# Designing a minibinder against a Parcubacteria PAS domain-containing protein

The target, a PAS domain-containing protein from the Parcubacteria group: MPYRKPVPKKQLLKYLKEIKLLASGFDLLSDHVIITDSNANIMYANGAAERSTGFRVKEMIGKNPGDLWGGKMSPSFYRKMWRVIKTKKKPFVGSVRNLKKDGTAYWQKLCIVPVLDDKSGLKYFLGIEPKINGEENQNASGGD

The starting binder: MSELKEAMKLLAKLIKNAPEEKQDEVKIFAAYMIAEIFEGYKNGKLKKAPKKVKKKVKKELKKL

Structure prediction before any mutation:
Amino acid sequence: MPYRKPVPKKQLLKYLKEIKLLASGFDLLSDHVIITDSNANIMYANGAAERSTGFRVKEMIGKNPGDLWGGKMSPSFYRKMWRVIKTKKKPFVGSVRNLKKDGTAYWQKLCIVPVLDDKSGLKYFLGIEPKINGEENQNASGGD
Amino acid sequence: MSELKEAMKLLAKLIKNAPEEKQDEVKIFAAYMIAEIFEGYKNGKLKKAPKKVKKKVKKELKKL
């Protein structure tokens, strides 16, 4: 606790207003967008993330993804991931198994990038994940 | 607001058009572009950040 104070309520309300402003743009992506602080507490999630995970954004904010849909891989998987994004401060790409709020399992390709300040300190993490429904695309053969 | 939407439409086009072997690379690039916009809005740069992202995404689209 000595390293970090809770976000004041006034700051949180301002932050939520800024998130709402960005939603008109970020919801144009079909990919899931999750932004966390440097301790992996969720600060932002777009509408695609709600549909994929079954959690509402209000349930996500302030939580760690590993306590919601994530954290279902081996400990060695997460040690490698954290070494890459937190210690090496490089992007990580890997396939993860998640559980939706209703308990349904699904696989996701996870891409996380670390965002750094001017002194190469970690500011936050940003995850982008494609939607996983549909393994084959037949649009080229359709009459569309 | 139109700059934000234009930047995100171009980014969505880049993701959609990228070949399978470039998907990881394009997703990393897209993550950094989204982060740049998020930072710009937090720092009060409501039009500059989306304009810069638009230029960067247009460059990446030309490489496809």
């Amino acid at each position: 606790m000595p390293y970090r104070k809770p976000v004041p309520k006034k700051q949180l309300l301002k932050y939520l207003k800024e998130i709402k402003l960005l939603a008109s743009g970020f919801d144009l992506l079909s990919d899931h967008v999750i932004i966390t602080d440097s301790n992996a507490n969720i600060m932002y999630a777009n509408g695609a993330a709600e549909r994929s995970t079954g959690f509402r954004v209000k349930e996500m904010i302030g939580k760690n993804p590993g306590d919601l849909w994530g954290g279902k891989m081996s400990p060695s998987f997460y040690r490698k991931m954290w070494r890459v994004i937190k210690t090496k401060k490089k992007p990580f790409v890997g396939s993860v198994r998640n559980l939706k709020k209703d308990g349904t399992a699904y696989w996701q390709k996870l891409c996380i990038v670390p965002v750094l300040d001017d002194k190469s300190g970690l500011k936050y993490f940003l995850g982008i994940e494609p939607k996983i429904n549909g393994e084959e695309n037949q649009n080229a053969s359709g009459g569309d | 607001m139109s700059e934000l939407k234009e930047a995100m439409k171009l980014l969505a086009k880049l993701i959609k058009n990228a070949p399978e072997e470039k998907q990881d690379e394009v997703k990393i690039f897209a993550a950094y572009m989204i982060a740049e916009i998020f930072e710009g809005y937090k720092n009060g740069k409501l039009k500059k950040a989306p304009k810069k992202v638009k230029k960067k995404v247009k460059k990446e689209l030309k490489k496809l």

All structures and outcomes here are computed rather than measured, with each effect judged by comparing predicted interfaces.

## Step 1: Met8Lys

Q: How does the binder's Met8Lys variant bind compared with the starting design?

A: It is predicted to bind far more weakly. Met8, in the binder's first helix, rests against target Gly25, Phe26, Leu28 and Leu29. With lysine, no reliable bound arrangement emerges, so contacts cannot explain the loss. The starting design remains the running best.

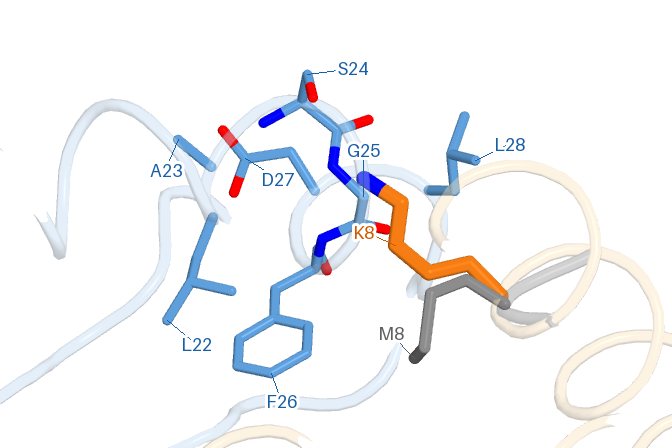
Met8Lys laid onto the earlier design's pose, with the old side chain gray, the new one orange and target residues Leu22 to Leu28 blue. In every panel, a dashed line is a polar contact in that particular model; the discussion ignores those that don't recur across predictions.

## Step 2: Ile37Leu

Q: Would Ile37Leu be expected to raise or lower binding relative to the running best?

A: Lower it, most likely. Both side chains reach target Phe26 from the second helix, and binder Ala35 even gains a contact with target Val115. Isoleucine's shape may fit better, though the contacts do not show why. Ile37 stays.

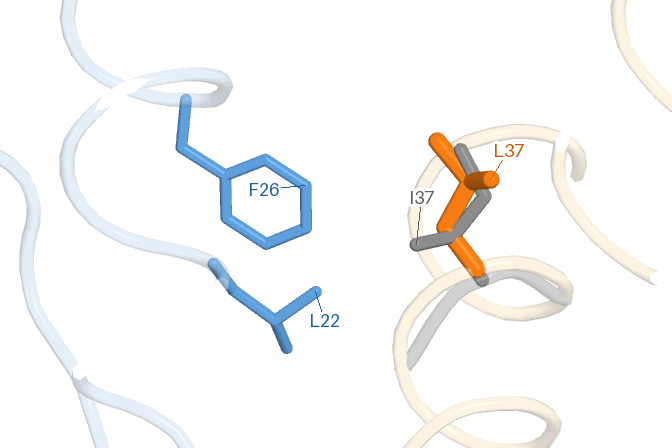
Ile37Leu with target Leu22 and Phe26.

## Step 3: Ala12Tyr

Q: Should the Ala12Tyr variant bind worse than the running best?

A: Yes, far worse in the prediction. Ala12, in the first helix, only grazes target Leu28 and Leu29, and tyrosine finds no lasting contact. The ring may be too bulky to settle there, and alanine is retained.

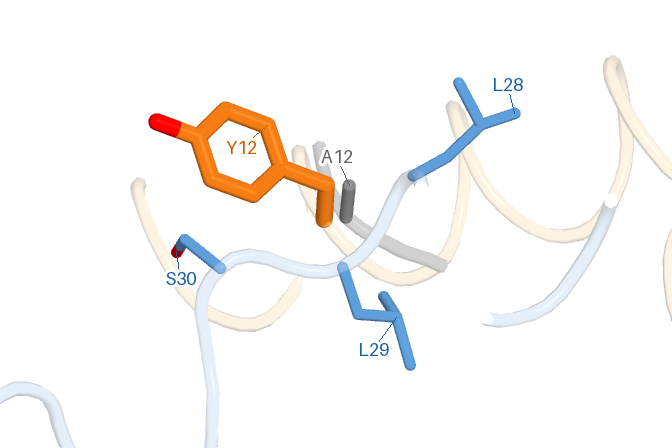
Ala12Tyr with target Leu28, Leu29 and Ser30.

## Step 4: Lys27Ile

Q: Is the Lys27Ile variant predicted to bind more strongly?

A: Yes, predicted binding is stronger. Lys27, in the second helix, forms a salt bridge with target Asp31 and lies against target Cys111 and Ile128. Isoleucine gives up the bridge and meets target Cys111 and Pro130, suggesting that this largely nonpolar patch prefers a hydrophobic partner. The change is carried forward.

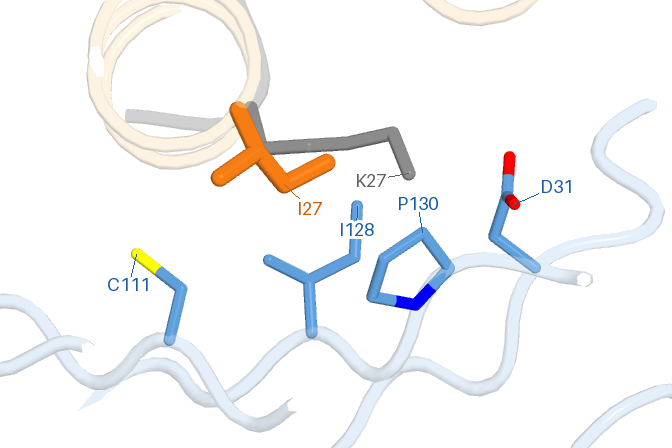
Lys27Ile with target Asp31, Cys111, Ile128 and Pro130.

## Step 5: Met8Lys

Q: With Ile27 in the binder, Met8Lys would impair recognition of the target. True?

A: Not true; predicted recognition holds steady. Lysine loses target Leu28 but still touches target Phe26 and Leu29, and hydrogen-bonds to the backbone of target Gly25, perhaps compensating. The contrast with step 1 suggests that its effect depends on the rest of the binder. Met8 stays.

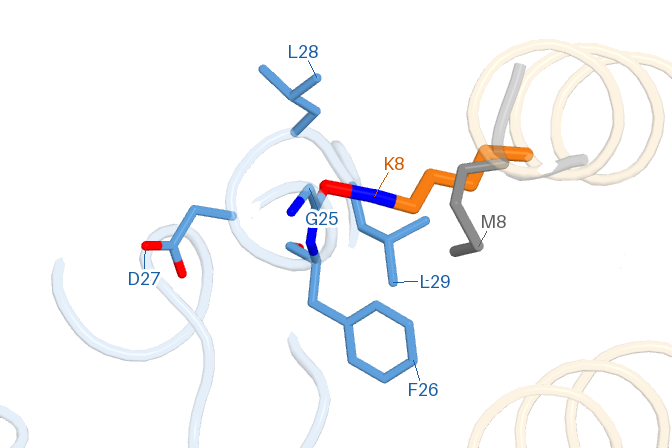
Met8Lys with target residues Gly25 to Leu29.

## Step 6: Asp24Tyr

Q: Does the Asp24Tyr variant bind better or worse than the running best?

A: Worse; modelled binding drops sharply. Asp24, in the second helix, touches target Val93 and forms a salt bridge with target Lys109. Tyrosine reaches both and hydrogen-bonds to that lysine, but a neutral group apparently cannot replace the charge pair. Asp24 stays.

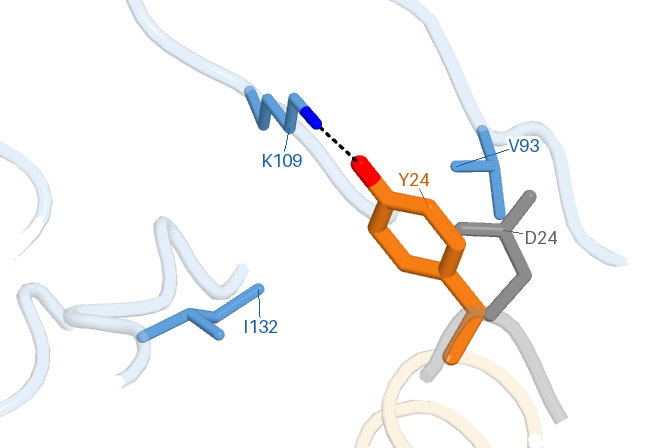
Asp24Tyr with target Val93, Lys109 and Ile132.

## Step 7: Pro50Val

Q: How does the Pro50Val variant bind compared with the running best?

A: It is predicted to bind about equally well. Neither residue holds a target contact from this third-helix position. New contacts elsewhere, including binder Gln23 with target Ile132, bring no clear benefit, and the change is not adopted.

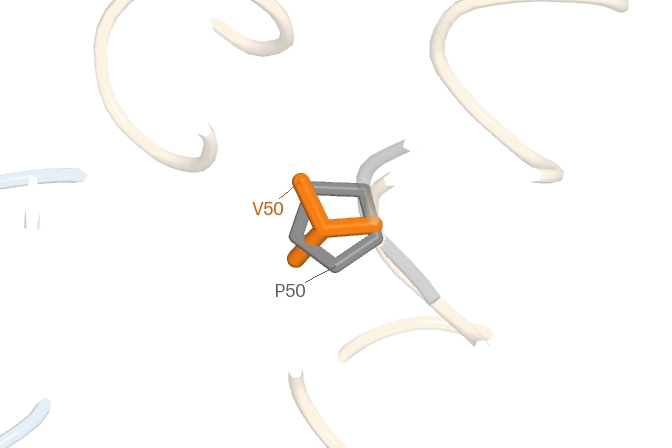
Pro50Val, with no target residue close enough to be drawn.

## Step 8: Tyr32Val

Q: Would Tyr32Val be expected to raise or lower binding?

A: Lower it, by a large predicted margin. Tyr32, in the second helix, spans target Pro91 and Val113, while valine reaches only the latter. Contacts also shift elsewhere, with binder Ile34 losing target Val33. Valine is probably too small to cover this nonpolar surface, and Tyr32 stays.

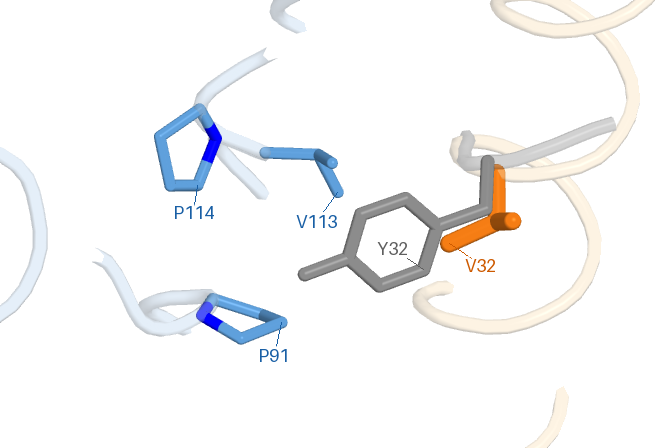
Tyr32Val with target Pro91, Val113 and Pro114.

## Step 9: Ala31Tyr

Q: Should the Ala31Tyr variant bind worse than the running best?

A: Yes, it is expected to bind much worse. Ala31, in the second helix, sits against Val113 on a target strand. The tyrosine variant cannot be placed on the target with confidence, plausibly because the ring lacks room. Alanine is retained.

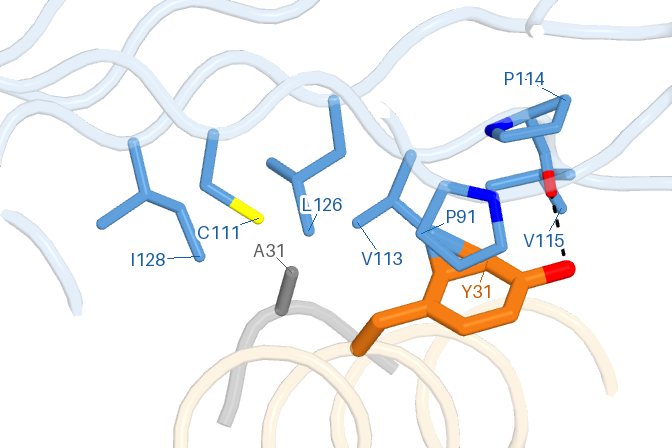
Ala31Tyr with target residues including Cys111, Val113, Leu126 and Ile128.

## Step 10: Glu39Phe

Q: Is the Glu39Phe variant predicted to bind more strongly?

A: No, predicted binding weakens. Glu39, in the second helix, makes a salt bridge with target Lys123 and a hydrogen bond to target Tyr124. Phenylalanine makes neither and merely brushes target Val115 and Tyr124. Losing those polar interactions is the likely cost, and Glu39 stays.

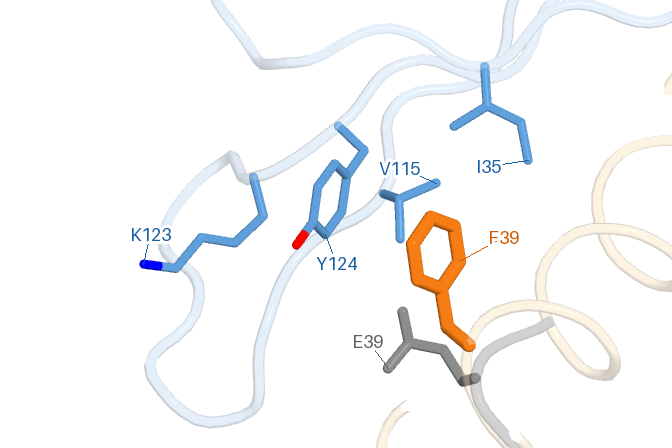
Glu39Phe with target Ile35, Val115, Lys123 and Tyr124.

## Step 11: Pro50Ser

Q: Pro50Ser would impair recognition of the target. True?

A: Not true; predicted recognition improves. Serine, like proline, has no stable target contact, but binder Lys5 gains target Ser24 and binder Tyr41 gains target Glu18. The effect is presumably indirect, and since valine gives no gain, removing proline alone does not explain it. Ser50 joins Ile27 in the running best.

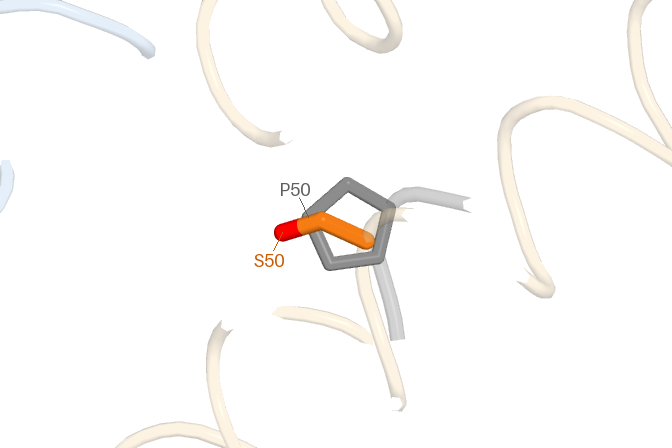
Pro50Ser, with no target residue near enough to appear.

## Step 12: Met8Lys

Q: With Ile27 and Ser50 in the binder, does the Met8Lys variant bind the target better or worse than the running best?

A: Neither; computed binding is about the same. Lysine keeps target Leu28 but trades methionine's contacts with target Gly25, Phe26 and Leu29 for a hydrogen bond to the backbone of target Asp27. Again, a polar bond may offset lost packing. Met8 stays.

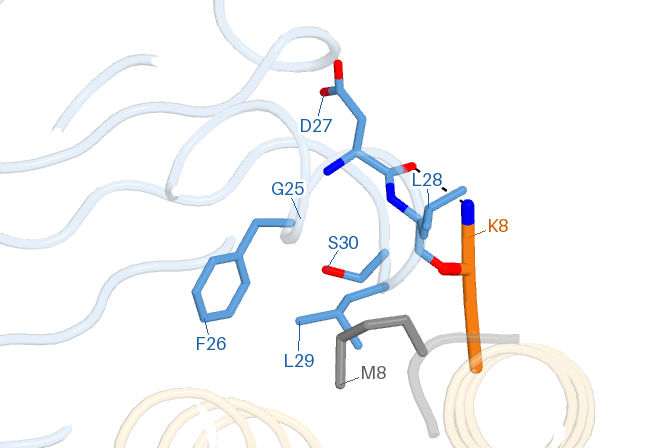
Met8Lys with target residues Gly25 to Ser30.

## Step 13: Lys5Phe

Q: How does the Lys5Phe variant bind compared with the running best?

A: It is predicted to bind much as the running best does. Lys5, in the first helix, touches target Ser24 and Leu28. Phenylalanine adds target Leu21 and Gly25, while binder Tyr41 loses that same Leu21. Broader coverage brings no clear advantage, and Lys5 stays.

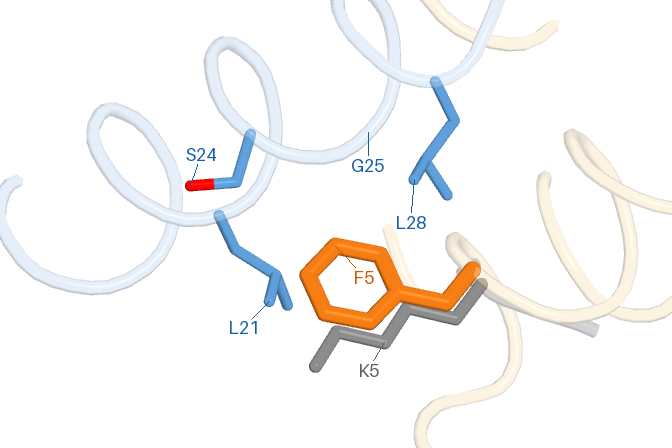
Lys5Phe with target Leu21, Ser24, Gly25 and Leu28.

## Step 14: Ala35His

Q: Would Ala35His be expected to raise or lower binding?

A: Lower it greatly, according to the prediction. Ala35, in the second helix, skims target Val115, Tyr124 and Leu126. Histidine presses on that valine and hydrogen-bonds to the tyrosine, but binder Glu39 loses its packing against the same tyrosine. Crowding is a plausible cause, and Ala35 stays.

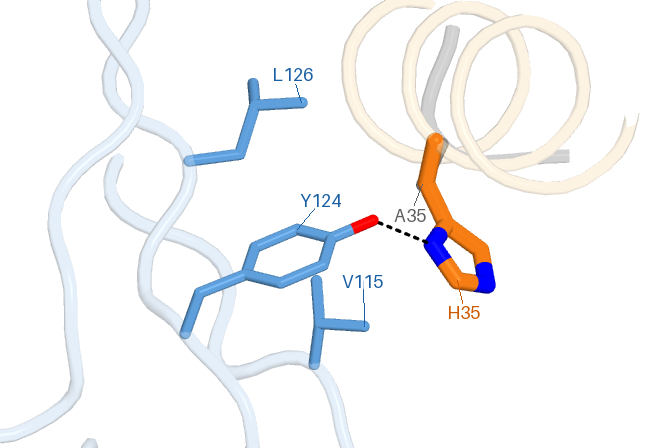
Ala35His with target Val115, Tyr124 and Leu126.

## Step 15: Met8Val

Q: Should the Met8Val variant bind worse than the running best?

A: No, about the same in the prediction. Valine preserves methionine's contacts with target Gly25, Phe26, Leu28 and Leu29, so a shorter hydrophobic side chain seems sufficient. The change is not carried forward.

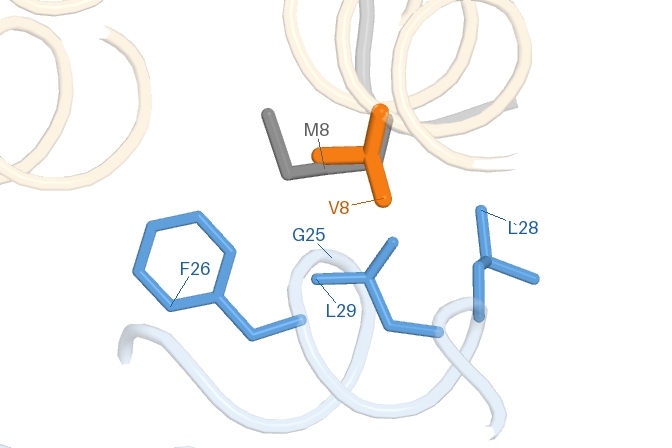
Met8Val with target Gly25, Phe26, Leu28 and Leu29.

## Step 16: Ile28Val

Q: Is the Ile28Val variant predicted to bind more strongly?

A: No, predicted binding is comparable. Ile28, in the second helix, meets target Pro91, Val93 and Cys111. The shorter valine loses target Val93, a contact that seems dispensable at this position. Ile28 stays.

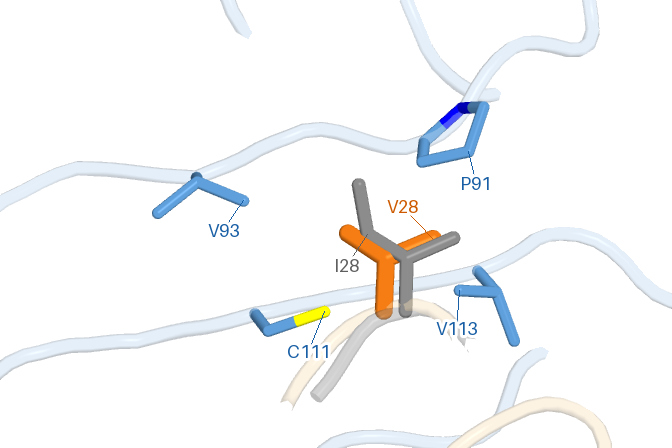
Ile28Val with target Pro91, Val93, Cys111 and Val113.

## Step 17: Lys42Leu

Q: Does the Lys42Leu variant bind better or worse than the running best?

A: Better; modelled binding improves. Both side chains only graze target Tyr124 from the second helix. Elsewhere, binder Leu4 gains target Leu21 and Leu22 and binder Glu39 gains target Val115, while binder Lys5 and Tyr41 lose some packing. The benefit may come from a subtle reseating of the binder. The change is kept.

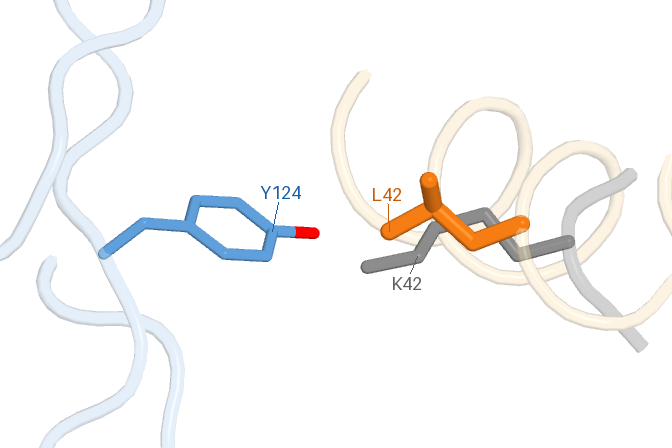
Lys42Leu with target Tyr124.

## What this target wants from a binder

The best design carries Lys27Ile, Lys42Leu and Pro50Ser. Its interface is modelled with confidence, and it is predicted to bind far better than the start.

Its sequence: MSELKEAMKLLAKLIKNAPEEKQDEVIIFAAYMIAEIFEGYLNGKLKKASKKVKKKVKKELKKL

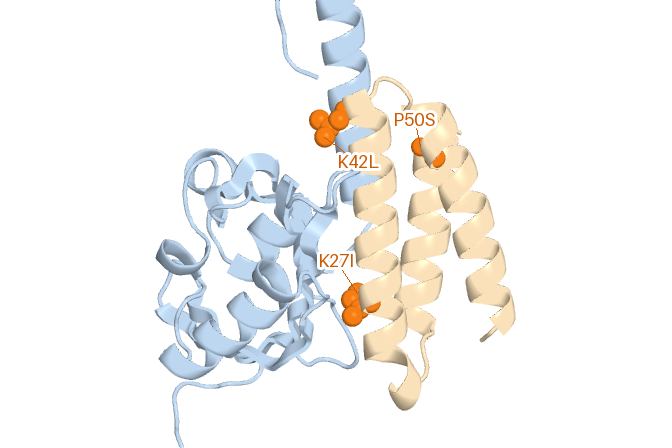
The final complex, with the target pale blue, the binder pale orange and side chains that differ from the start as orange spheres.

The predictions favor a largely hydrophobic face on the binder's second helix. They prefer isoleucine at 27 against target Cys111 and Pro130, a broad ring at 32 across target Pro91 and Val113, and isoleucine over leucine at 37 beside target Phe26. Binder Leu4, Ile34, Phe38 and Tyr41 extend the packing, although no step tests them. Acidic side chains are favored at binder positions 24 and 39, opposite target Lys109 and Lys123 respectively. Binder Leu42 and Ser50 seem to help indirectly.

Binder positions 5 and 28 tolerate the changes tried, as does 8 in designs carrying Ile27. The predictions argue against replacing the binder's Asp24 or Glu39 with aromatics, shrinking its Tyr32, or putting bulky rings in place of its alanines at 12, 31 and 35.